Reshaping a minibinder against a DUF5655 protein

The starting design is a helical minibinder of 79 residues that rests its first and third helices against a DUF5655 domain-containing protein from Eubacteriales. All structures and binding effects described here are computed, and none has been measured in a laboratory.

Target sequence: MKYQKIYDALQTGGARIDLDQSGWRVKSSGHWIAGQRPLWLVAEVPRLHLRMWVTHEFGTLSVTTANSALPIDSRAYHESHTRRTFQNQREMAEYLEDLLSRKEAAV

Starting binder: SELAERLMELILALLRKAKKVKPDDESQQKFKAAYEELKKMVEKEAKSEEELRELLSQAPVAFMDIMMEIKKRREALAQ

In silico complex, binder last:
């Protein structure tokens, strides 16, 4: 129900959800953060070399992608992080649908 | 930003350790403690509330990479 379009886009795109901690209160440095994170998950799409953080935190809808073909302990992996934000769930789901419709990673 | 670059370097160092250290409960507690110190650094040194929120929003992602690496290594050893 909540975020259904986003979960549908991930499922249709063949994403594997590695961790879903949606709805948890996040304690950062001893503080409870208002608004919590009603959507927070980590997903992978191996055929696209994508690792994704799909979140709604602090009122912001965002997708962060990284190139999962790169070693996670390399600067190149961290420089591959790209964060996109969205005004609403429909735009975010459309982005995910488009991103995940590709059959193979671009080189 | 200088703070964002320093945070990235420290996170990379933690990830490199996560690939090498014994993947046990003690190591996980040490990584949690190191992560809390990184958050304190960001809270102390951020120049604006916007920078603070941006860095603290991204830091949990980096920490989860560290913990997933340790989990993968524990699973590989346990069979």
């Amino acid at each position: 129900m909540k975020y259904q379009k986003i979960y549908d886009a991930l499922q249709t795109g063949g994403a594997r959800i590695d961790l879903d901690q949606s709805g948890w209160r996040v304690k950062s440095s001893g503080h409870w953060i208002a608004g919590q994170r009603p959507l927070w998950l980590v997903a992978e799409v191996p055929r696209l070399h994508l690792r994704m953080w799909v979140t709604h935190e602090f009122g912001t809808l965002s997708v962060t992608t990284a190139n999962s073909a790169l070693p996670i302990d390399s600067r190149a992996y961290h420089e591959s992080h790209t964060r996109r934000t969205f005004q609403n769930q429909r735009e975010m789901a459309e982005y995910l649908e488009d991103l995940l419709s590709r059959k193979e990673a671009a080189v | 930003s200088e703070l964002a670059e320093r945070l990235m370097e420290l996170i990379l160092a933690l990830l490199r350790k996560a690939k090498k250290v014994k993947p046990d409960d003690e190591s996980q507690q040490k990584f949690k403690a190191a992560y809390e110190e990184l958050k304190k650094m960001v809270e102390k040194e951020a120049k604006s509330e916007e920078e603070l929120r941006e860095l603290l929003s991204q830091a949990p992602v980096a920490f989860m990479d560290i913990m997933m690496e340790i989990k993968k290594r524990r699973e590989a050893l346990a069979q």

On binder helix 1, Glu5 and Glu9 form salt bridges with target Arg75, Lys19 pairs with target Asp73, and Met8, Leu12 and Leu15 lie along the target's stretch from Ile72 to His78. Helix 3 crosses the target's strands, where binder Val61 meets target Trp53 and binder Asp65 pairs with target Arg51. Each step makes one or two swaps in the baseline, the best design so far.

Problem: What does Pro60Asn do in binder helix 3?

Solution: Predicted affinity rises, and Asn60 joins the baseline. Proline only grazes target Arg37 and Trp40, whereas asparagine rests against Trp40 and hydrogen-bonds to target Glu57, which loses its bond to binder Ser57. Binder Met68 also reaches target Val42. The gain may come from both the new contacts and the removal of a proline, which tends to strain helices.

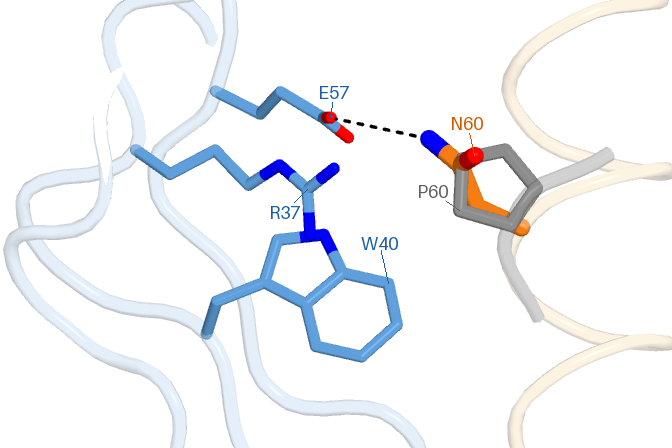
Pro60Asn beside target Arg37, Trp40 and Glu57, with the old side chain gray, the new one orange and target residues blue. The close-ups each come from a single predicted structure, whose polar contacts are dashed; the description keeps to bonds found in a majority of the models.

Problem: How does Ser57His fare, a turn earlier on that helix?

Solution: The swap is predicted to stabilize the complex and is kept. Serine now has no steady partner, while histidine hydrogen-bonds to target Thr64 and leans on target Arg83. The larger polar side chain probably spans a gap that serine cannot.

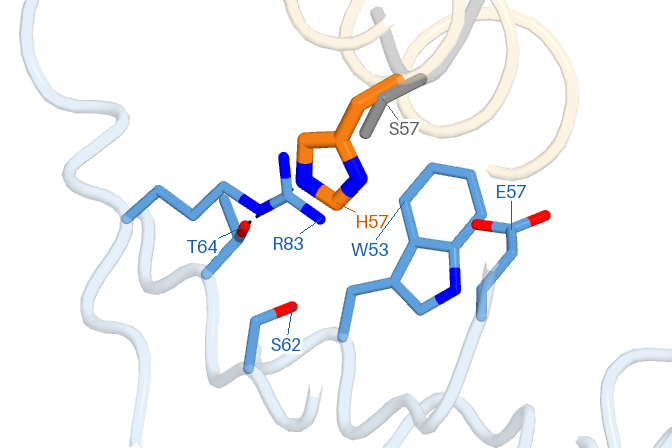
Ser57His with target Trp53, Glu57, Thr64 and Arg83.

Problem: What happens with Leu12Phe and Lys19Glu in helix 1?

Solution: Predicted affinity falls sharply, so the baseline stands. Phenylalanine keeps leucine's contact with target Arg75 and trades target Ser74 for His78. Glutamate replaces a salt bridge to target Asp73 with a close approach of negative charges. That repulsion is a likely cause, though the swaps are not tested separately.

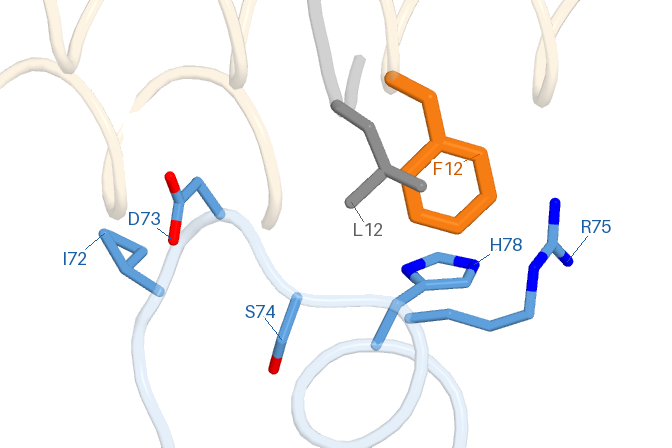
Leu12Phe with target Asp73, Ser74, Arg75 and His78.

Problem: What comes of pairing His57Ser with Asn60Arg in helix 3?

Solution: The pair is expected to hurt badly and is dropped. Arginine forms a salt bridge with target Glu57, which asparagine only brushes in this baseline, but serine gives up histidine's bond to target Thr64. The binder shifts, and its Glu54 loses a salt bridge to target Arg83. The new charge pair apparently cannot offset these losses.

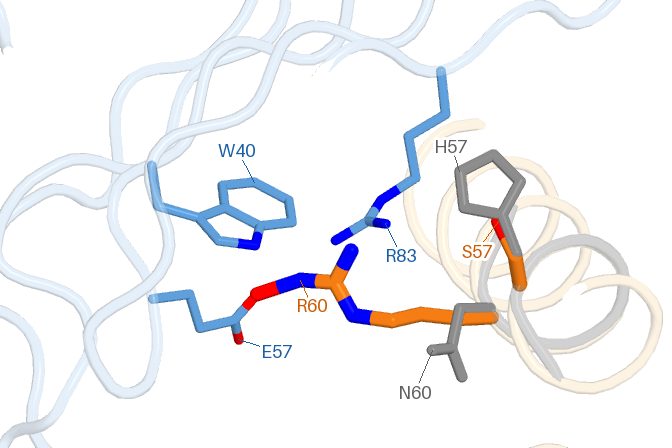
His57Ser and Asn60Arg with target Trp40, Glu57 and Arg83, the old binder laid onto the new pose.

Problem: How about Arg16Lys in helix 1 with Met68Leu in helix 3?

Solution: Together they are predicted to be beneficial, and both carry forward. Lysine stays against target Asp73, as arginine does, and adds a hydrogen bond to its backbone. Leucine preserves methionine's contact with target Asp18. The added bond may secure the target's loop, but neither swap can claim the gain alone.

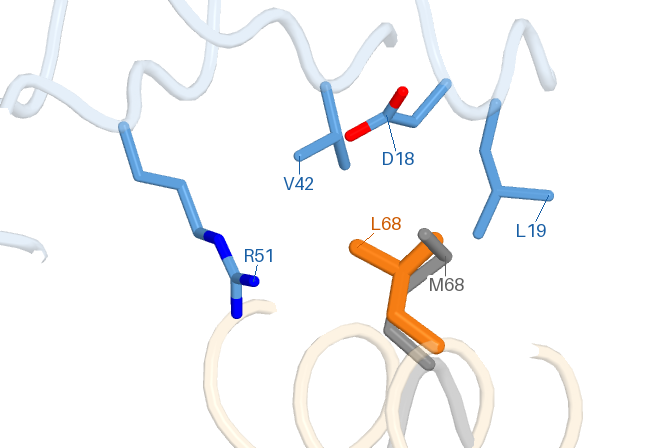
Met68Leu with target Asp18, Leu19, Val42 and Arg51.

Problem: What is the effect of Glu69Asp in helix 3?

Solution: It is predicted to destabilize the complex strongly, and Glu69 stays. Either acid touches target Ile72, while packing rearranges elsewhere, with binder Met8 leaving target Arg75 and binder Leu12 moving from target Asp73 to His78. These contacts do not readily explain so large a loss.

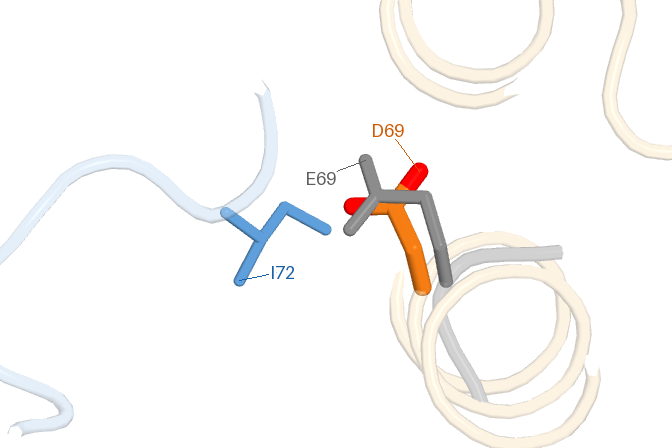
Glu69Asp beside target Ile72.

Problem: Where do Glu5Met in helix 1 and Leu56Met in helix 3 lead?

Solution: Predicted affinity is about the same, and neither is adopted. Binder position 5 surrenders its salt bridge to target Arg75, while position 56, previously without a steady partner, gains hydrophobic contact with target Ile33. The effects may cancel, or both may be small.

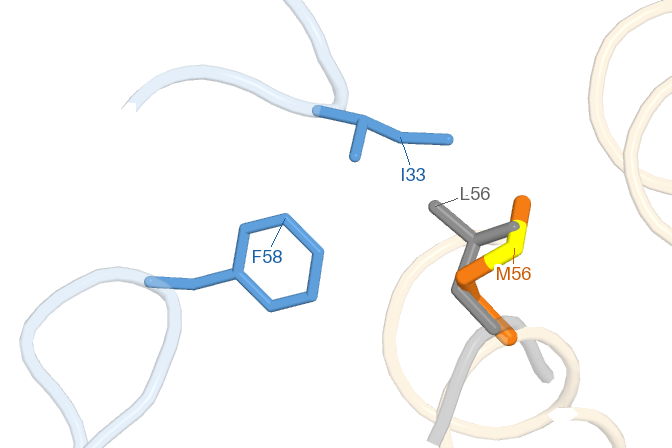
Leu56Met with target Ile33 and Phe58.

Problem: How does the binder respond to Lys72Arg in helix 3?

Solution: The swap is predicted to be neutral, so lysine remains. Lysine has no lasting contact here, whereas arginine forms salt bridges with target Asp18 and Glu44. It also approaches target Arg16 and Arg51, so repulsion plausibly balances attraction in this patch of mixed charge.

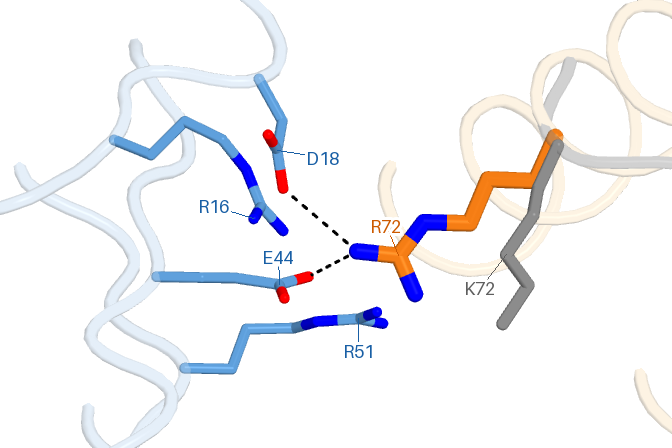
Lys72Arg among target Arg16, Asp18, Glu44 and Arg51.

Problem: And what of Lys39Arg in helix 2?

Solution: Predicted affinity hardly moves, and the baseline holds. Lysine hydrogen-bonds to the backbone of target Lys27, while arginine merely skims target Val26, Lys27 and Ile33. That bond seems to contribute little.

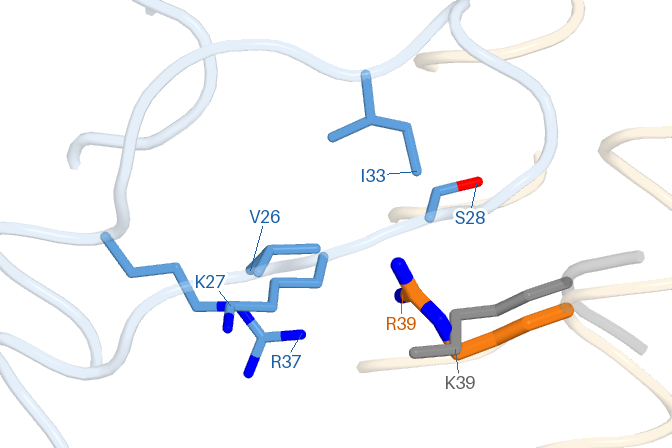
Lys39Arg with target Val26, Lys27 and Ile33.

Problem: What follows from Leu12Ile in helix 1 and Val61Ile in helix 3?

Solution: The pair is expected to help and enters the baseline. Binder Ile12 keeps target Arg75 and exchanges target Asp73 and Ser74 for His78. Binder Ile61 lies against target Trp53, as valine does, and adds a backbone hydrogen bond to it. Subtle changes in hydrophobic shape may seat the helices better, although each swap's share is unknown.

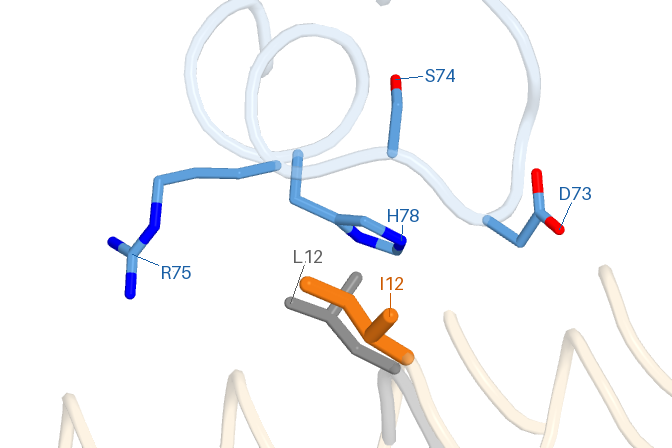
Leu12Ile with target Asp73, Ser74, Arg75 and His78.

Problem: How does Glu69Pro play out in helix 3?

Solution: It is predicted to be highly deleterious and is discarded. Proline keeps little of glutamate's contact with target Ile72. Nearby, binder Met64, Leu68 and Lys72 lose their contacts with target Leu41, Asp18 and Glu44, respectively. Proline cannot donate a backbone hydrogen bond, so a distorted helix could account for the spread of losses.

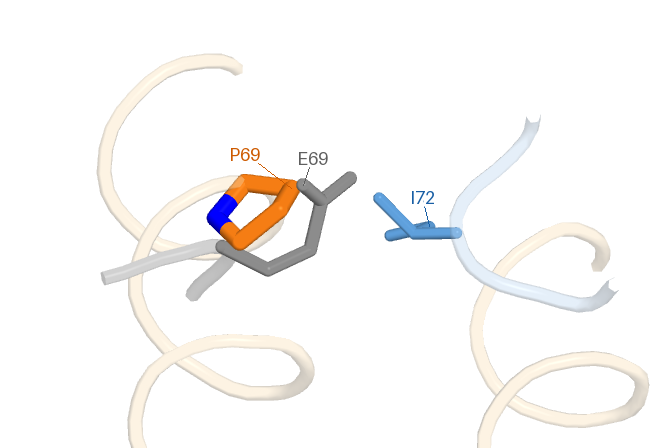
Glu69Pro beside target Ile72.

Problem: What do Glu9Asp in helix 1 and Lys44Thr in helix 2 bring?

Solution: Predicted affinity drops steeply, and neither is kept. In the baseline, binder Glu9 only grazes target Arg75, and binder Lys44 has no steady target partner. The variant cannot be placed reliably on the target, so contacts offer no explanation.

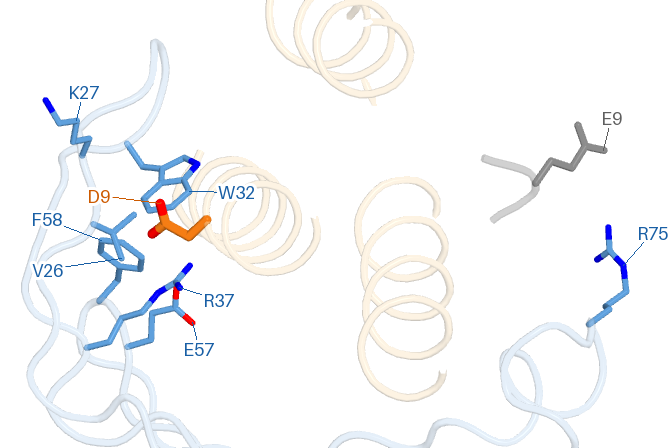
Glu9Asp, with the variant laid onto the earlier pose and target residues including Trp32, Glu57 and Arg75.

Problem: What if Lys44Asn in helix 2 accompanies Lys72Arg in helix 3?

Solution: The combination is predicted to be neutral, leaving the baseline unchanged. Binder position 44 makes no steady target contact either way. Binder Lys72 already pairs with target Glu44 in this baseline, and arginine adds target Asp18 while staying near target Arg16 and Arg51. Again, the mixed charges may limit any benefit.

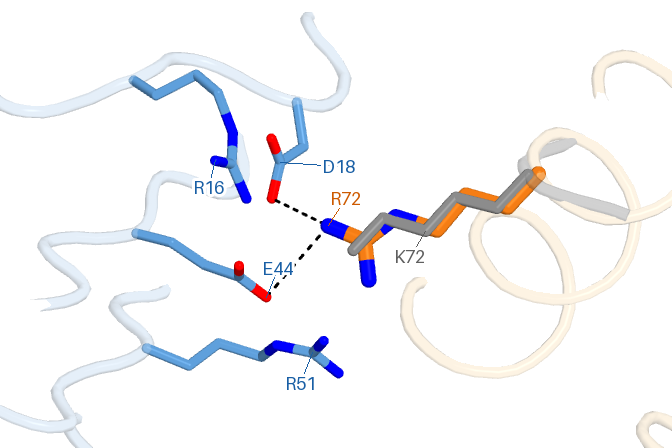
Lys72Arg with target Arg16, Asp18, Glu44 and Arg51.

Problem: What does Glu43Asn do in helix 2?

Solution: This swap is expected to hurt greatly, so Glu43 stays. Glutamate hydrogen-bonds to target Ser29 and nestles against Ser29 and His31, while the shorter, uncharged asparagine holds neither. The binder shifts, and its Lys16 loses its bonds to target Asp73. Glu43 may therefore help orient the whole binder.

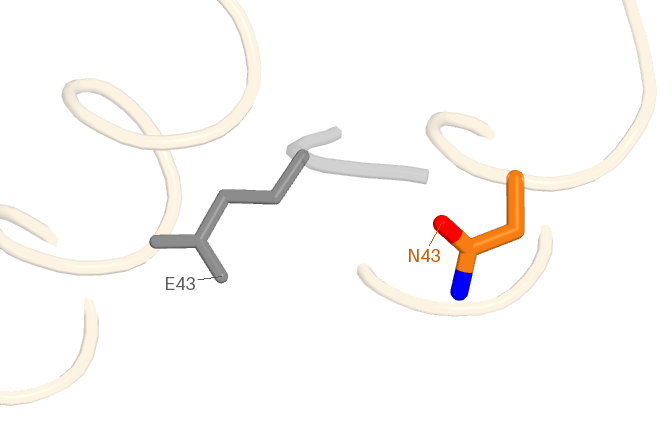
Glu43Asn, with the old binder laid onto the new pose and no target residue close enough to draw.

Problem: How does Asp65Ile fare in helix 3?

Solution: Predicted affinity falls, and aspartate is retained. Isoleucine touches target Trp53, Ile72 and Tyr77, but cannot reproduce aspartate's salt bridge to target Arg51 or its hydrogen bond to Tyr77. Hydrophobic contact appears to be an incomplete substitute for those polar bonds.

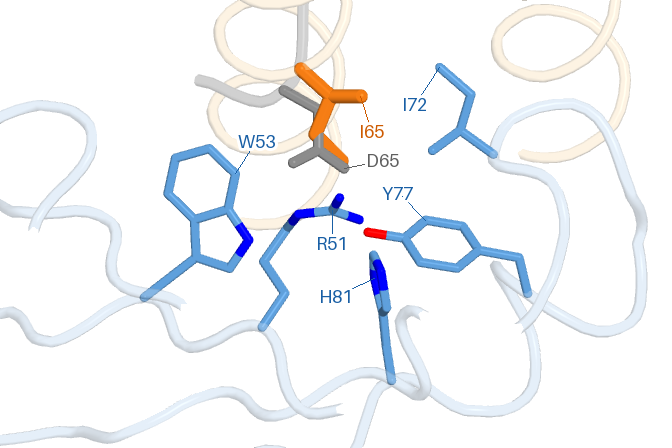
Asp65Ile with target Arg51, Trp53, Ile72 and Tyr77.

Problem: What results from Leu15Phe in helix 1 with Glu43Gln in helix 2?

Solution: They are predicted to destabilize the complex severely and are set aside. Phenylalanine loses leucine's contacts with target Ile72 and Asp73, and glutamine loses glutamate's with target Ser29 and His31. The binder moves, bringing the start of helix 1 against target Trp32. Extra bulk, lost charge or both could be responsible.

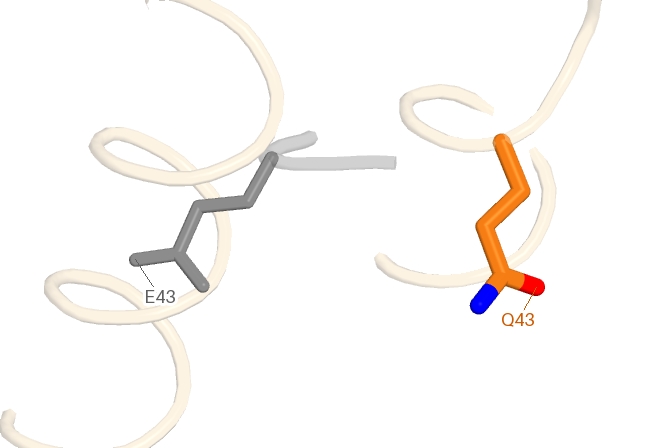
Glu43Gln, with the old binder laid onto the new pose and no target residue near enough to show.

Problem: How do Glu43Gly in helix 2 and Lys72Gln in helix 3 turn out?

Solution: A large fall in predicted affinity leaves the baseline in place. The swaps remove the side chain that holds target Ser29 and His31, and the charge that pairs with target Glu44. The variant's placement is too uncertain to read new contacts. The result fits a role for binder Glu43 without isolating it.

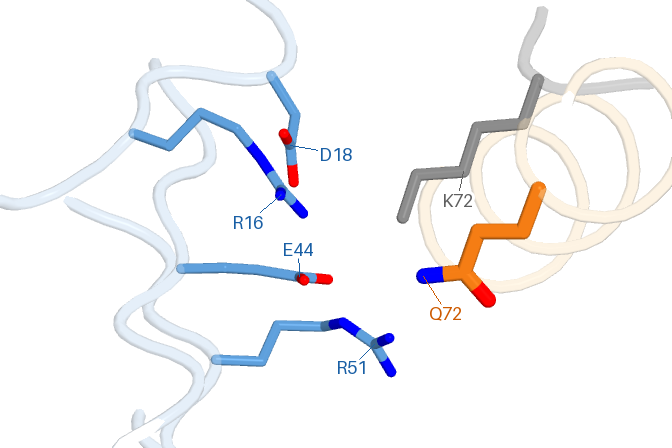
Lys72Gln with target Arg16, Asp18, Glu44 and Arg51.

Problem: What happens when helix 3 takes Ile61Leu and Asp65Gly?

Solution: The pair is predicted to be strongly deleterious and is not kept. Leucine still meets target Trp53 and adds target Thr64, but the backbone hydrogen bond disappears. Glycine forfeits aspartate's contacts with target Arg51, Trp53 and Tyr77, and may loosen the helix. Either swap could contribute.

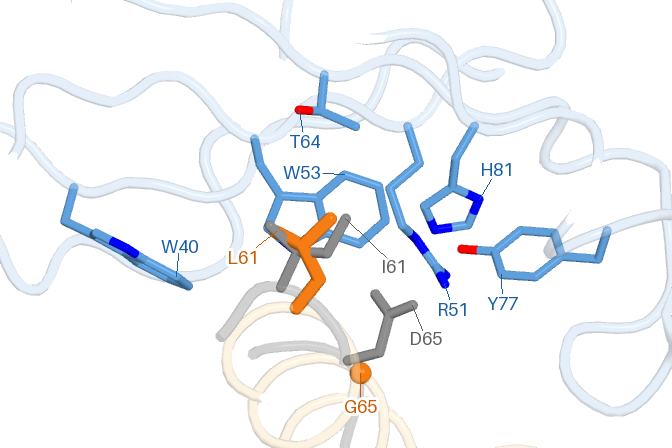
Ile61Leu and Asp65Gly with target Arg51, Trp53, Thr64 and Tyr77.

Problem: What does Asp65Tyr do on the same helix?

Solution: Predicted affinity plunges, and Asp65 remains. Tyrosine lies against target Arg51 and Trp53 without the salt bridge or the hydrogen bond to target Tyr77. Binder Lys16 and Asn60 also lose their bonds to target Asp73 and Glu57, respectively. As with isoleucine and glycine, the missing carboxylate is a plausible cause.

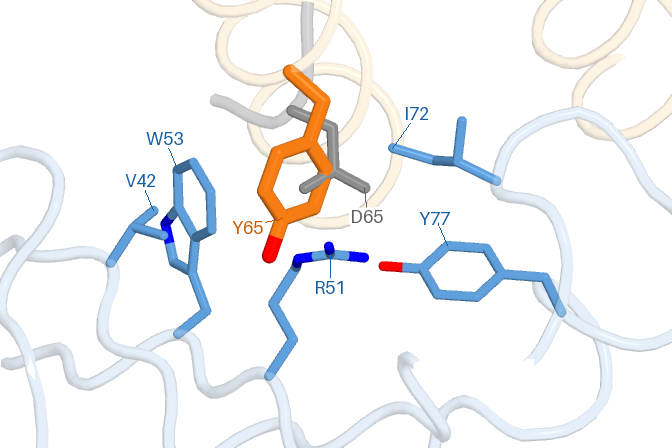
Asp65Tyr with target Arg51, Trp53, Ile72 and Tyr77.

The best design overall carries Leu12Ile, Arg16Lys, Ser57His, Pro60Asn, Val61Ile and Met68Leu. Its predicted affinity is far above that of the start, and its interface is modelled with confidence.

Final binder: SELAERLMELIIALLKKAKKVKPDDESQQKFKAAYEELKKMVEKEAKSEEELRELLHQANIAFMDIMLEIKKRREALAQ

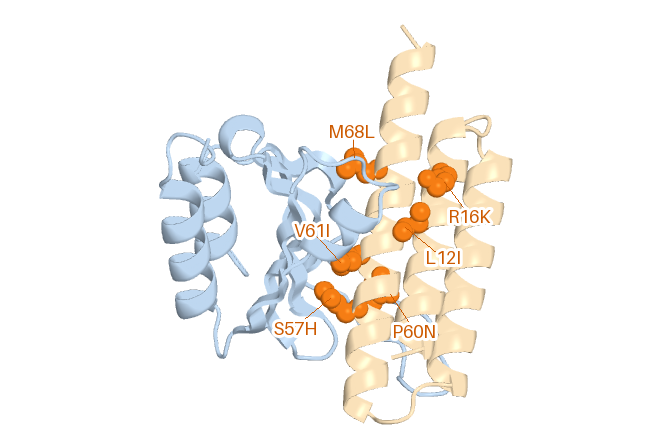
The final complex, with the target pale blue, the binder pale orange and side chains that differ from the start as orange spheres.

Against this target's strands, the predictions favor a helix 3 that mixes polar and hydrophobic side chains. Binder His57 and Asn60 supply hydrogen bonds to target Thr64 and Glu57, while binder Ile61 and Met64 cover target Trp53. Binder position 65 is best served by aspartate, facing target Arg51 and Tyr77, and position 69 by glutamate, beside target Ile72.

On helix 1, they favor nonaromatic hydrophobic residues at binder positions 8, 12 and 15, with lysines at 16 and 19 facing target Asp73, though this evidence comes from paired swaps and modelled contacts. On helix 2, they favor binder Glu43 against the target loop bearing Ser29 and His31.

The predictions argue against replacing binder Glu43 or Asp65, shortening Glu69, putting proline at 60 or 69, and probably placing an acid beside target Asp73. Extra salt bridges offer no automatic reward, since arginine at binder position 72, amid the target's mixed charges, brings no predicted gain.